# Shaping a minibinder for a thioredoxin-like protein

The target is a thioredoxin-like fold domain-containing protein from organismal metagenomes.

Target sequence: MTSFVSKNKPTTGLNLGDLAPDFCIRNISTEQPVHDLSDMQGHYVLLSFWASYDAHSRMRNACISNVLRLATPKNVELVSISFDEYQSVFQETIRKDRIVTPTCFVETKGTSSDLFKKYRLNRGFTNYLLDGNGVIIAKDLTAADLSAYLN

Starting binder: NEDNDKFRKILENTSVEDEESLKKFARSFIELVEFAPDVEKEIVDEFISLLRVSMMDLYGKDGLTTEEVIELAEKIAQ

A model of the two together, with the target as the first chain:
Amino acid sequence: MTSFVSKNKPTTGLNLGDLAPDFCIRNISTEQPVHDLSDMQGHYVLLSFWASYDAHSRMRNACISNVLRLATPKNVELVSISFDEYQSVFQETIRKDRIVTPTCFVETKGTSSDLFKKYRLNRGFTNYLLDGNGVIIAKDLTAADLSAYLN
Amino acid sequence: NEDNDKFRKILENTSVEDEESLKKFARSFIELVEFAPDVEKEIVDEFISLLRVSMMDLYGKDGLTTEEVIELAEKIAQ
Repeated sequence: MTSFVSKNKPTTGLNLGDLAPDFCIRNISTEQPVHDLSDMQGHYVLLSFWASYDAHSRMRNACISNVLRLATPKNVELVSISFDEYQSVFQETIRKDRIVTPTCFVETKGTSSDLFKKYRLNRGFTNYLLDGNGVIIAKDLTAADLSAYLN
Repeated sequence: NEDNDKFRKILENTSVEDEESLKKFARSFIELVEFAPDVEKEIVDEFISLLRVSMMDLYGKDGLTTEEVIELAEKIAQ
């Protein structure tokens, strides 16, 4: 038995084929814990990281939200996470961008949050598509990429 | 204190959807800066953050520094 290599178990990381690092999903308004990302297994999960002050990631998050709303895929969940430092800024932004997803919250520690560091977002905001086992199967998708993927 | 409570309530009740509401909000910020110097830095920074996003949304001003946000707010407030 080969004990040093688990060919059937992905390691935690940010590359295609890696198990996405786990984190706590939080309430949209209170930031209180709701459940973990790993509790969403059995679904495809699109992780979208953005901030209101970052026009590119903000626009992509809004477009992705709209694609999923229109396509209504049965097993794809959007997890939308802002790194704005103020709940008020986050709430105004999602209202203006019409973000309609059950899982959306803000990390008000911003760039100092453990989640920001864990996902290496100092290199830029991005997104990840996870399969039902939490494995990264695509990253840095545009709304057009996602739309083609869903068809 | 009383100034912290006043400006925190303004932040809690503000929705900046158009130029009229941006002007009103900018005027509140100028009042804070000119007449309430002892207000918590967190409250000042939150005002600046909301101004920055609103200026991006309404005027297409992206990437403004804190100084640029303040200067534009002064002009908007008149």

All structures and binding outcomes here are computed predictions that would need experimental confirmation.

## The binder's loop and helix 3

Trial 1. In the starting binder, our first baseline, Val16 hydrogen-bonds through its backbone to target Lys96, Glu17 forms a salt bridge with target Arg95, and Met56 rests against target Ala55 and Arg58. Is V16N/E17Y/M56I a better binder?

Result: No, it is predicted to be poorer, with no reliable bound arrangement. Losing the charge that pairs with Arg95 may contribute.

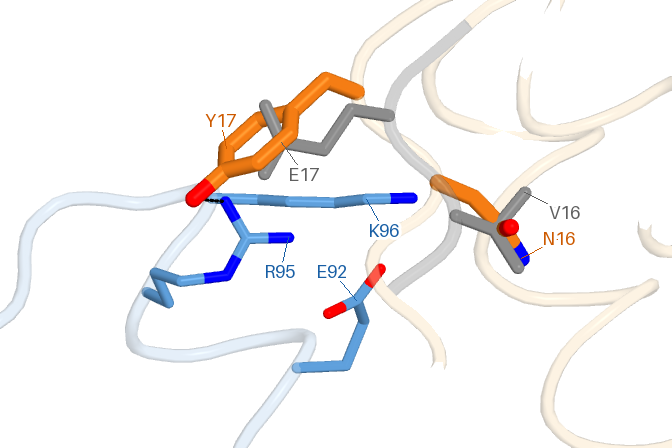
V16N and E17Y near target Glu92, Arg95 and Lys96, with old side chains gray, new ones orange and target residues blue. These views use one predicted model apiece and draw its polar contacts as dashes; the text counts only contacts that most of the models share.

Trial 2. Binder Glu46 lies against target Tyr86 and hydrogen-bonds to target Ser88, while binder Leu50 covers target Val89. Say we change both, plus Val16, with V16I/E46D/L50A: gain, loss or no real change?

Result: A large predicted loss, without a dependable pose. The shorter side chains at 46 and 50 may fall short of their partners.

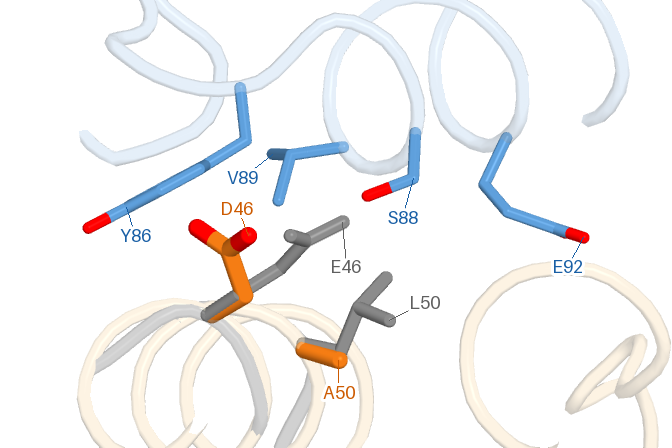
E46D and L50A overlaid on the earlier pose, near target Tyr86, Ser88 and Val89.

Trial 3. E42F/E46Y/L50P replaces both binder glutamates that touch target Tyr86, along with the leucine over target Val89. Gain, loss or wash?

Result: A large computed loss, and the binder's placement becomes uncertain. Proline lacks a backbone amide hydrogen and may disrupt helix 3, though the aromatic replacements could also matter.

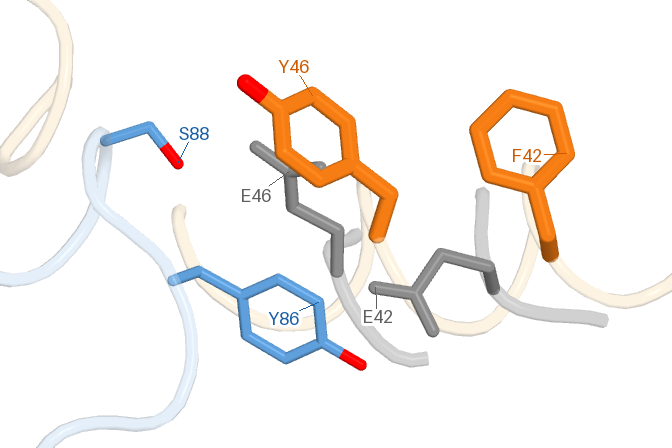
E46Y and E42F overlaid on the earlier pose, beside target Tyr86 and Ser88.

Trial 4. Binder Asp45 only brushes target Tyr86, Glu46 engages target Tyr86 and Ser88, and Met56 meets target Ala55 and Arg58. Would D45E/E46D/M56Y be preferred over the baseline?

Result: No, the baseline is predicted to bind far better. No trustworthy complex emerges, so contacts cannot apportion the blame.

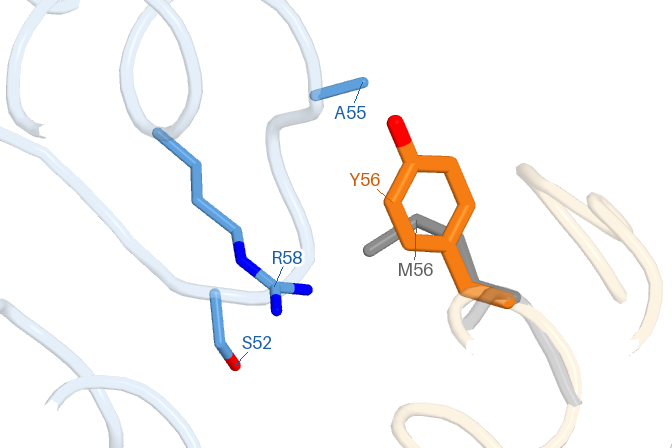
M56Y overlaid on the earlier pose, near target Ser52, Ala55 and Arg58.

Trial 5. E17K/E42D/M56N alters the binder's partners for target Arg95, Tyr86 and the Ala55–Arg58 patch, respectively. What would you anticipate?

Result: A steep predicted decline, with no settled pose. One plausible cause is that lysine puts a positive charge where an acid paired with Arg95.

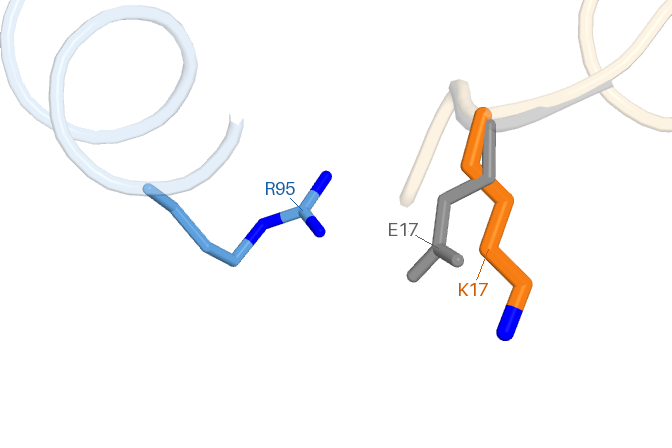
E17K overlaid on the earlier pose, beside target Arg95.

Trial 6. Now take M56Y alone, replacing the methionine against target Ala55 and Arg58. How does it alter recognition?

Result: Predicted recognition worsens, and the pose is again unreliable. This patch may suit a slim, flexible chain better than a rigid ring. The drop is smaller than in trial 4, suggesting that D45E/E46D added harm there.

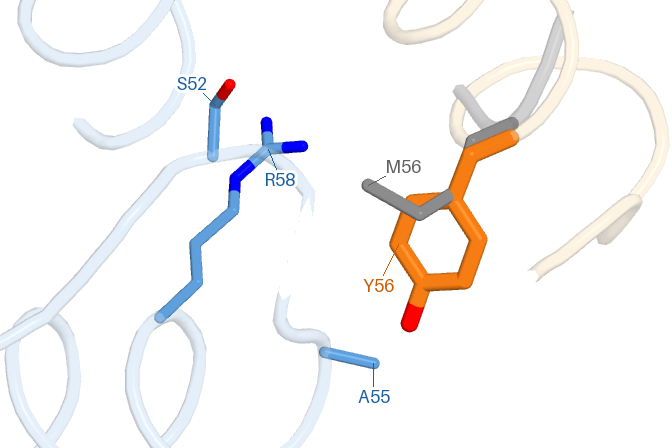
M56Y near target Ser52, Ala55 and Arg58.

Trial 7. Binder Thr14 grazes target Glu92, Glu17 pairs with target Arg95, and Glu46 contacts target Tyr86 and Ser88. Is T14G/E17K/E46L better than the baseline?

Result: No, it is predicted to be far poorer and has no convincing placement. Reversing the charge at 17 and removing the hydrogen-bonding group at 46 are both likely costs.

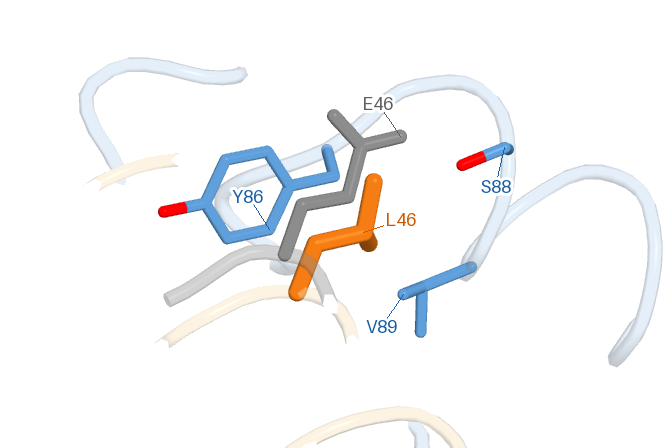
E46L near target Tyr86, Ser88 and Val89.

## The position facing target Val89

Trial 8. Binder Leu50 makes a nonpolar contact with target Val89. Say we introduce L50H: gain, loss or no real change?

Result: A large predicted gain, and L50H enters the baseline. His50 sits against target Val89 and Ser88 and hydrogen-bonds to target Ser88 and Glu92, although binder Ser15 loses its bond to Glu92. The ring seems to suit this mixed surface, covering the valine while its nitrogens serve the polar neighbours.

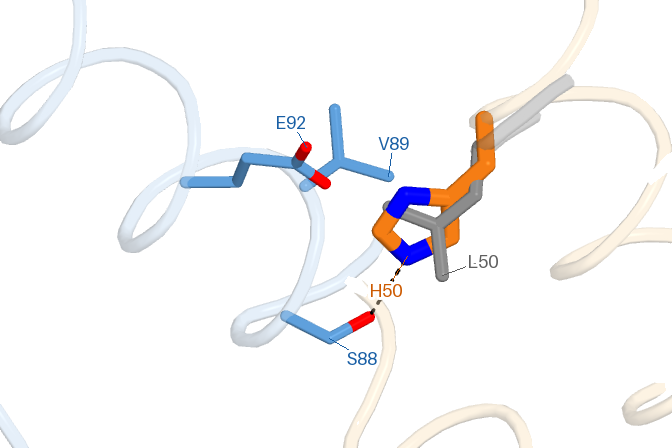
L50H among target Ser88, Val89 and Glu92.

Trial 9. H50K exchanges that histidine, with its contacts to target Ser88, Val89 and Glu92, for lysine. Gain, loss or wash?

Result: A large modelled loss, so histidine stays. Lys50 forms a salt bridge with Glu92, and binder Val53 gains contact with target Tyr53, but position 50 gives up Ser88 and Val89. Charge pairing apparently cannot replace the ring's fit.

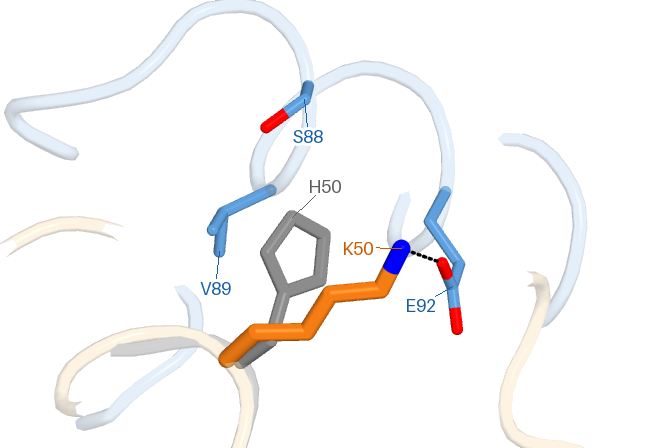
H50K among target Ser88, Val89 and Glu92.

## Around target Tyr86 and Arg95

Trial 10. Binder Glu42 and Glu46 lean on target Tyr86, the latter also bonding to target Ser88, while binder Asp62 skims target Tyr53 and Ala55. Would E42R/E46R/D62P be preferred?

Result: No, the baseline is expected to bind far better. The arginines preserve the Tyr86 and Ser88 contacts, Pro62 has no lasting partner, and a backbone hydrogen bond between binder Val16 and target Glu92 disappears. These changes do not readily explain so large a drop.

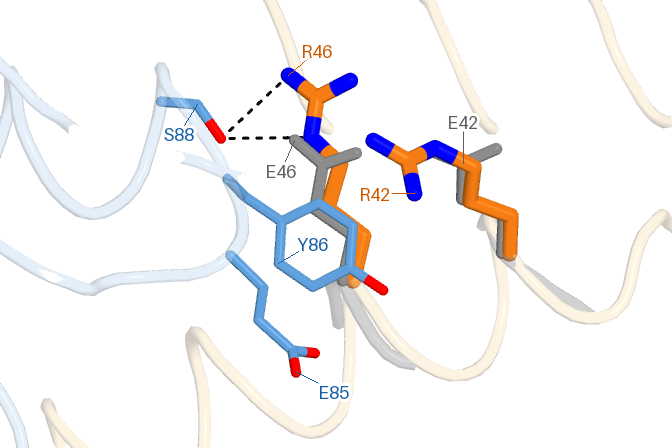
E46R and E42R near target Glu85, Tyr86 and Ser88.

Trial 11. Binder Thr14 and Asp45 scarcely reach target Glu92 and Tyr86, respectively, and binder Glu17 pairs with target Arg95. What would you anticipate from T14V/E17D/D45H?

Result: A predicted improvement, and all three replacements carry forward. Val14 remains marginal, while Asp17 keeps the salt bridge despite approaching the similarly charged Glu92. His45 settles against Tyr86, to which binder Glu42 now hydrogen-bonds. Fuller engagement of that tyrosine may explain the gain, but no replacement is tested alone.

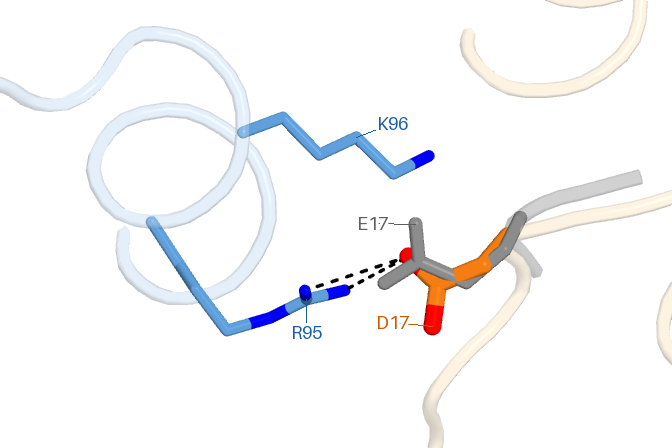
E17D near target Arg95 and Lys96.

Trial 12. Binder Glu40 lies in a loop with no sustained target contact. How does E40D alter recognition?

Result: Predicted recognition is essentially unchanged, and the baseline keeps Glu40. Aspartate also finds no partner, which probably explains the indifference.

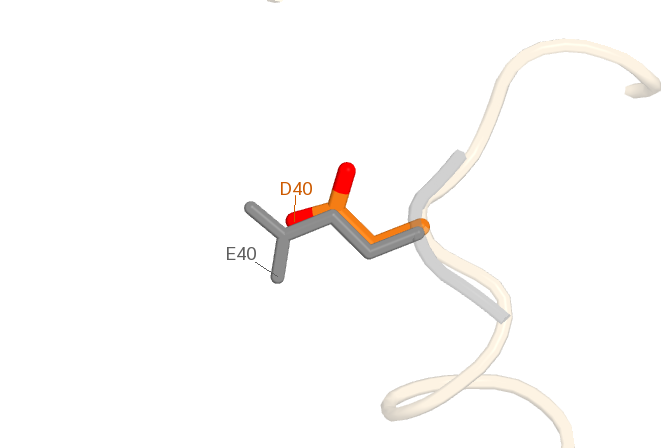
E40D, with no target residue close enough to draw.

## Along helix 3 and its surroundings

Trial 13. Binder Ser15 lightly touches target Glu92 and Arg95, Glu46 engages target Tyr86 and Ser88, and Val53 meets target Ser52. Is S15K/E46M/V53F a better binder?

Result: No, it is predicted to be far poorer. Phe53 keeps Ser52 and adds target Val89, Glu92 and Lys96. However, Lys15 brings positive charge against Arg95, Met46 retains only Tyr86, and binder Glu42 loses its hydrogen bond. These polar costs may outweigh the extra packing, or the ring itself may fit badly.

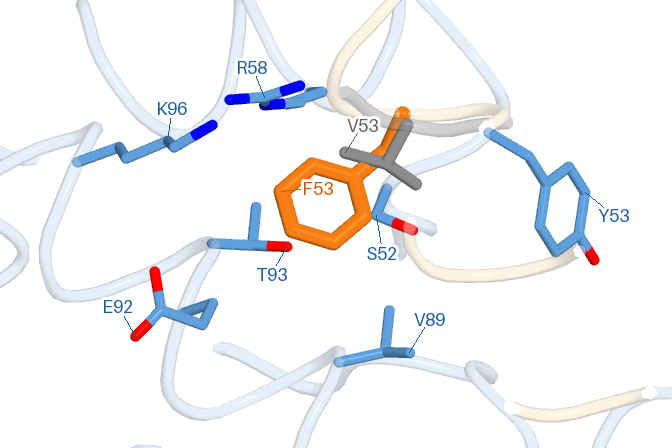
V53F amid target Ser52, Val89, Glu92 and Lys96.

Trial 14. Binder Asp17, Glu42 and Glu46 make polar links to target Arg95, Tyr86 and Ser88, respectively. Say we introduce D17H/E42L/E46A: gain, loss or no real change?

Result: A large predicted loss. All three links vanish, though Leu42 and Ala46 touch Tyr86. New backbone-mediated hydrogen bonds, from binder Val14 to target Arg95 and binder His50 to target Val89, apparently fail to compensate.

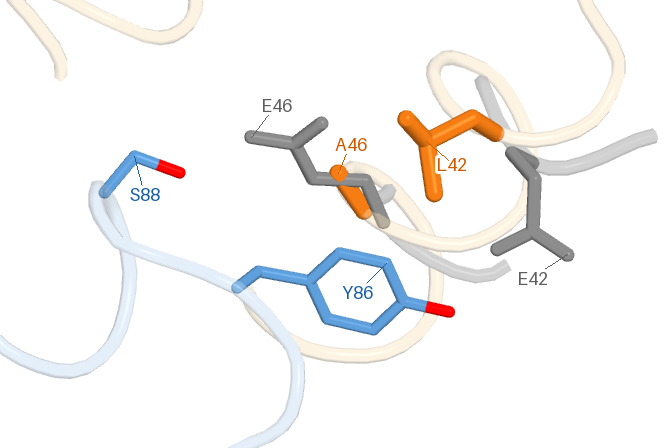
E46A and E42L beside target Tyr86 and Ser88.

Trial 15. H45M/E46H/M56Q replaces two binder residues resting on target Tyr86 and the methionine against target Ala55 and Arg58. Gain, loss or wash?

Result: A large computed loss, with a shifted pose. Met45 only grazes Tyr86, His46 and Gln56 lack steady partners, and binder Glu42 loses its hydrogen bond. Disturbing two separate footholds may let the helix slip.

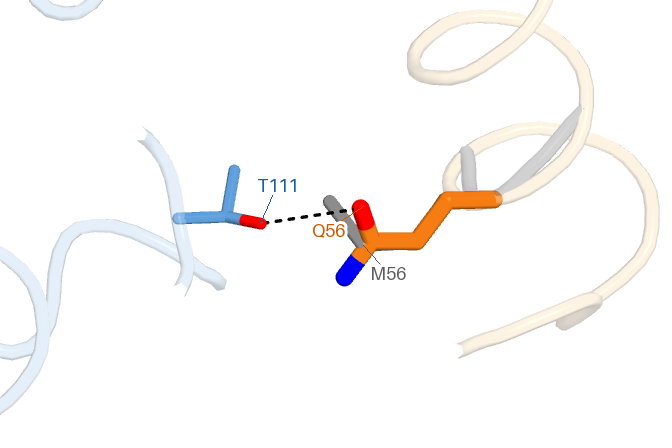
M56Q near target Thr111, with the old binder overlaid on the new pose.

Trial 16. Binder Leu32 in helix 2 and Glu74 in helix 4 make no regular target contact, and binder Asp62 skims target Tyr53 and Ala55. Would L32A/D62E/E74K be preferred?

Result: Yes, it is predicted to bind better and becomes the baseline. Ala32 and Lys74 remain without partners and Glu62 only brushes Ala55, so the contacts do not explain the gain.

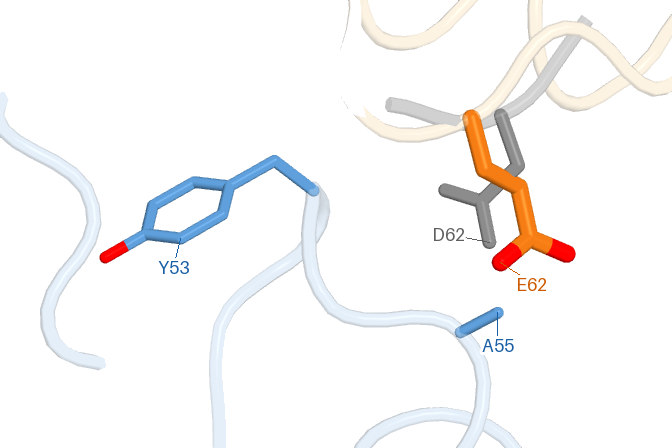
D62E near target Tyr53 and Ala55.

## The whole interface

The best design combines T14V/E17D/L32A/D45H/L50H/D62E/E74K. It is predicted to bind far better than the start, with a confidently modelled interface.

Final binder: NEDNDKFRKILENVSVDDEESLKKFARSFIEAVEFAPDVEKEIVHEFISHLRVSMMDLYGKEGLTTEEVIELAKKIAQ

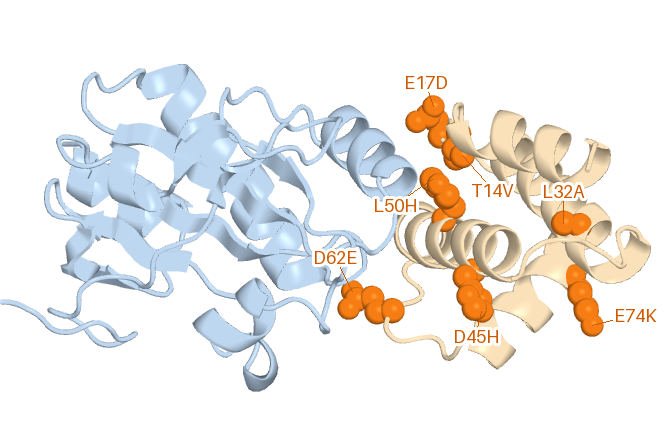
The final complex, with the target pale blue, the binder pale orange and side chains that differ from the start as orange spheres.

What does this target want? The predictions favor histidine at binder position 50, joining packing with hydrogen bonds across target Ser88, Val89 and Glu92. Around target Tyr86, they favor binder His45 and Ser49 for packing, with Glu42 bonding to the tyrosine and Glu46 to target Ser88. Further along helix 3, nonpolar Val53 meets target Ser52, flexible Met56 lies against target Tyr53 and Ala55, and acidic Asp57 pairs with target Arg58 and Lys96. In the binder's loop, an acid at 17 holds target Arg95, Val14 rests on target Glu92, and Val16's backbone bonds to target Glu92 and Lys96.

The predictions argue most directly against lysine at binder position 50 and tyrosine at 56. They also discourage positive charges facing target Arg95, alanine or proline at 50, and replacing Glu42 or Glu46, though that evidence comes only from combined replacements.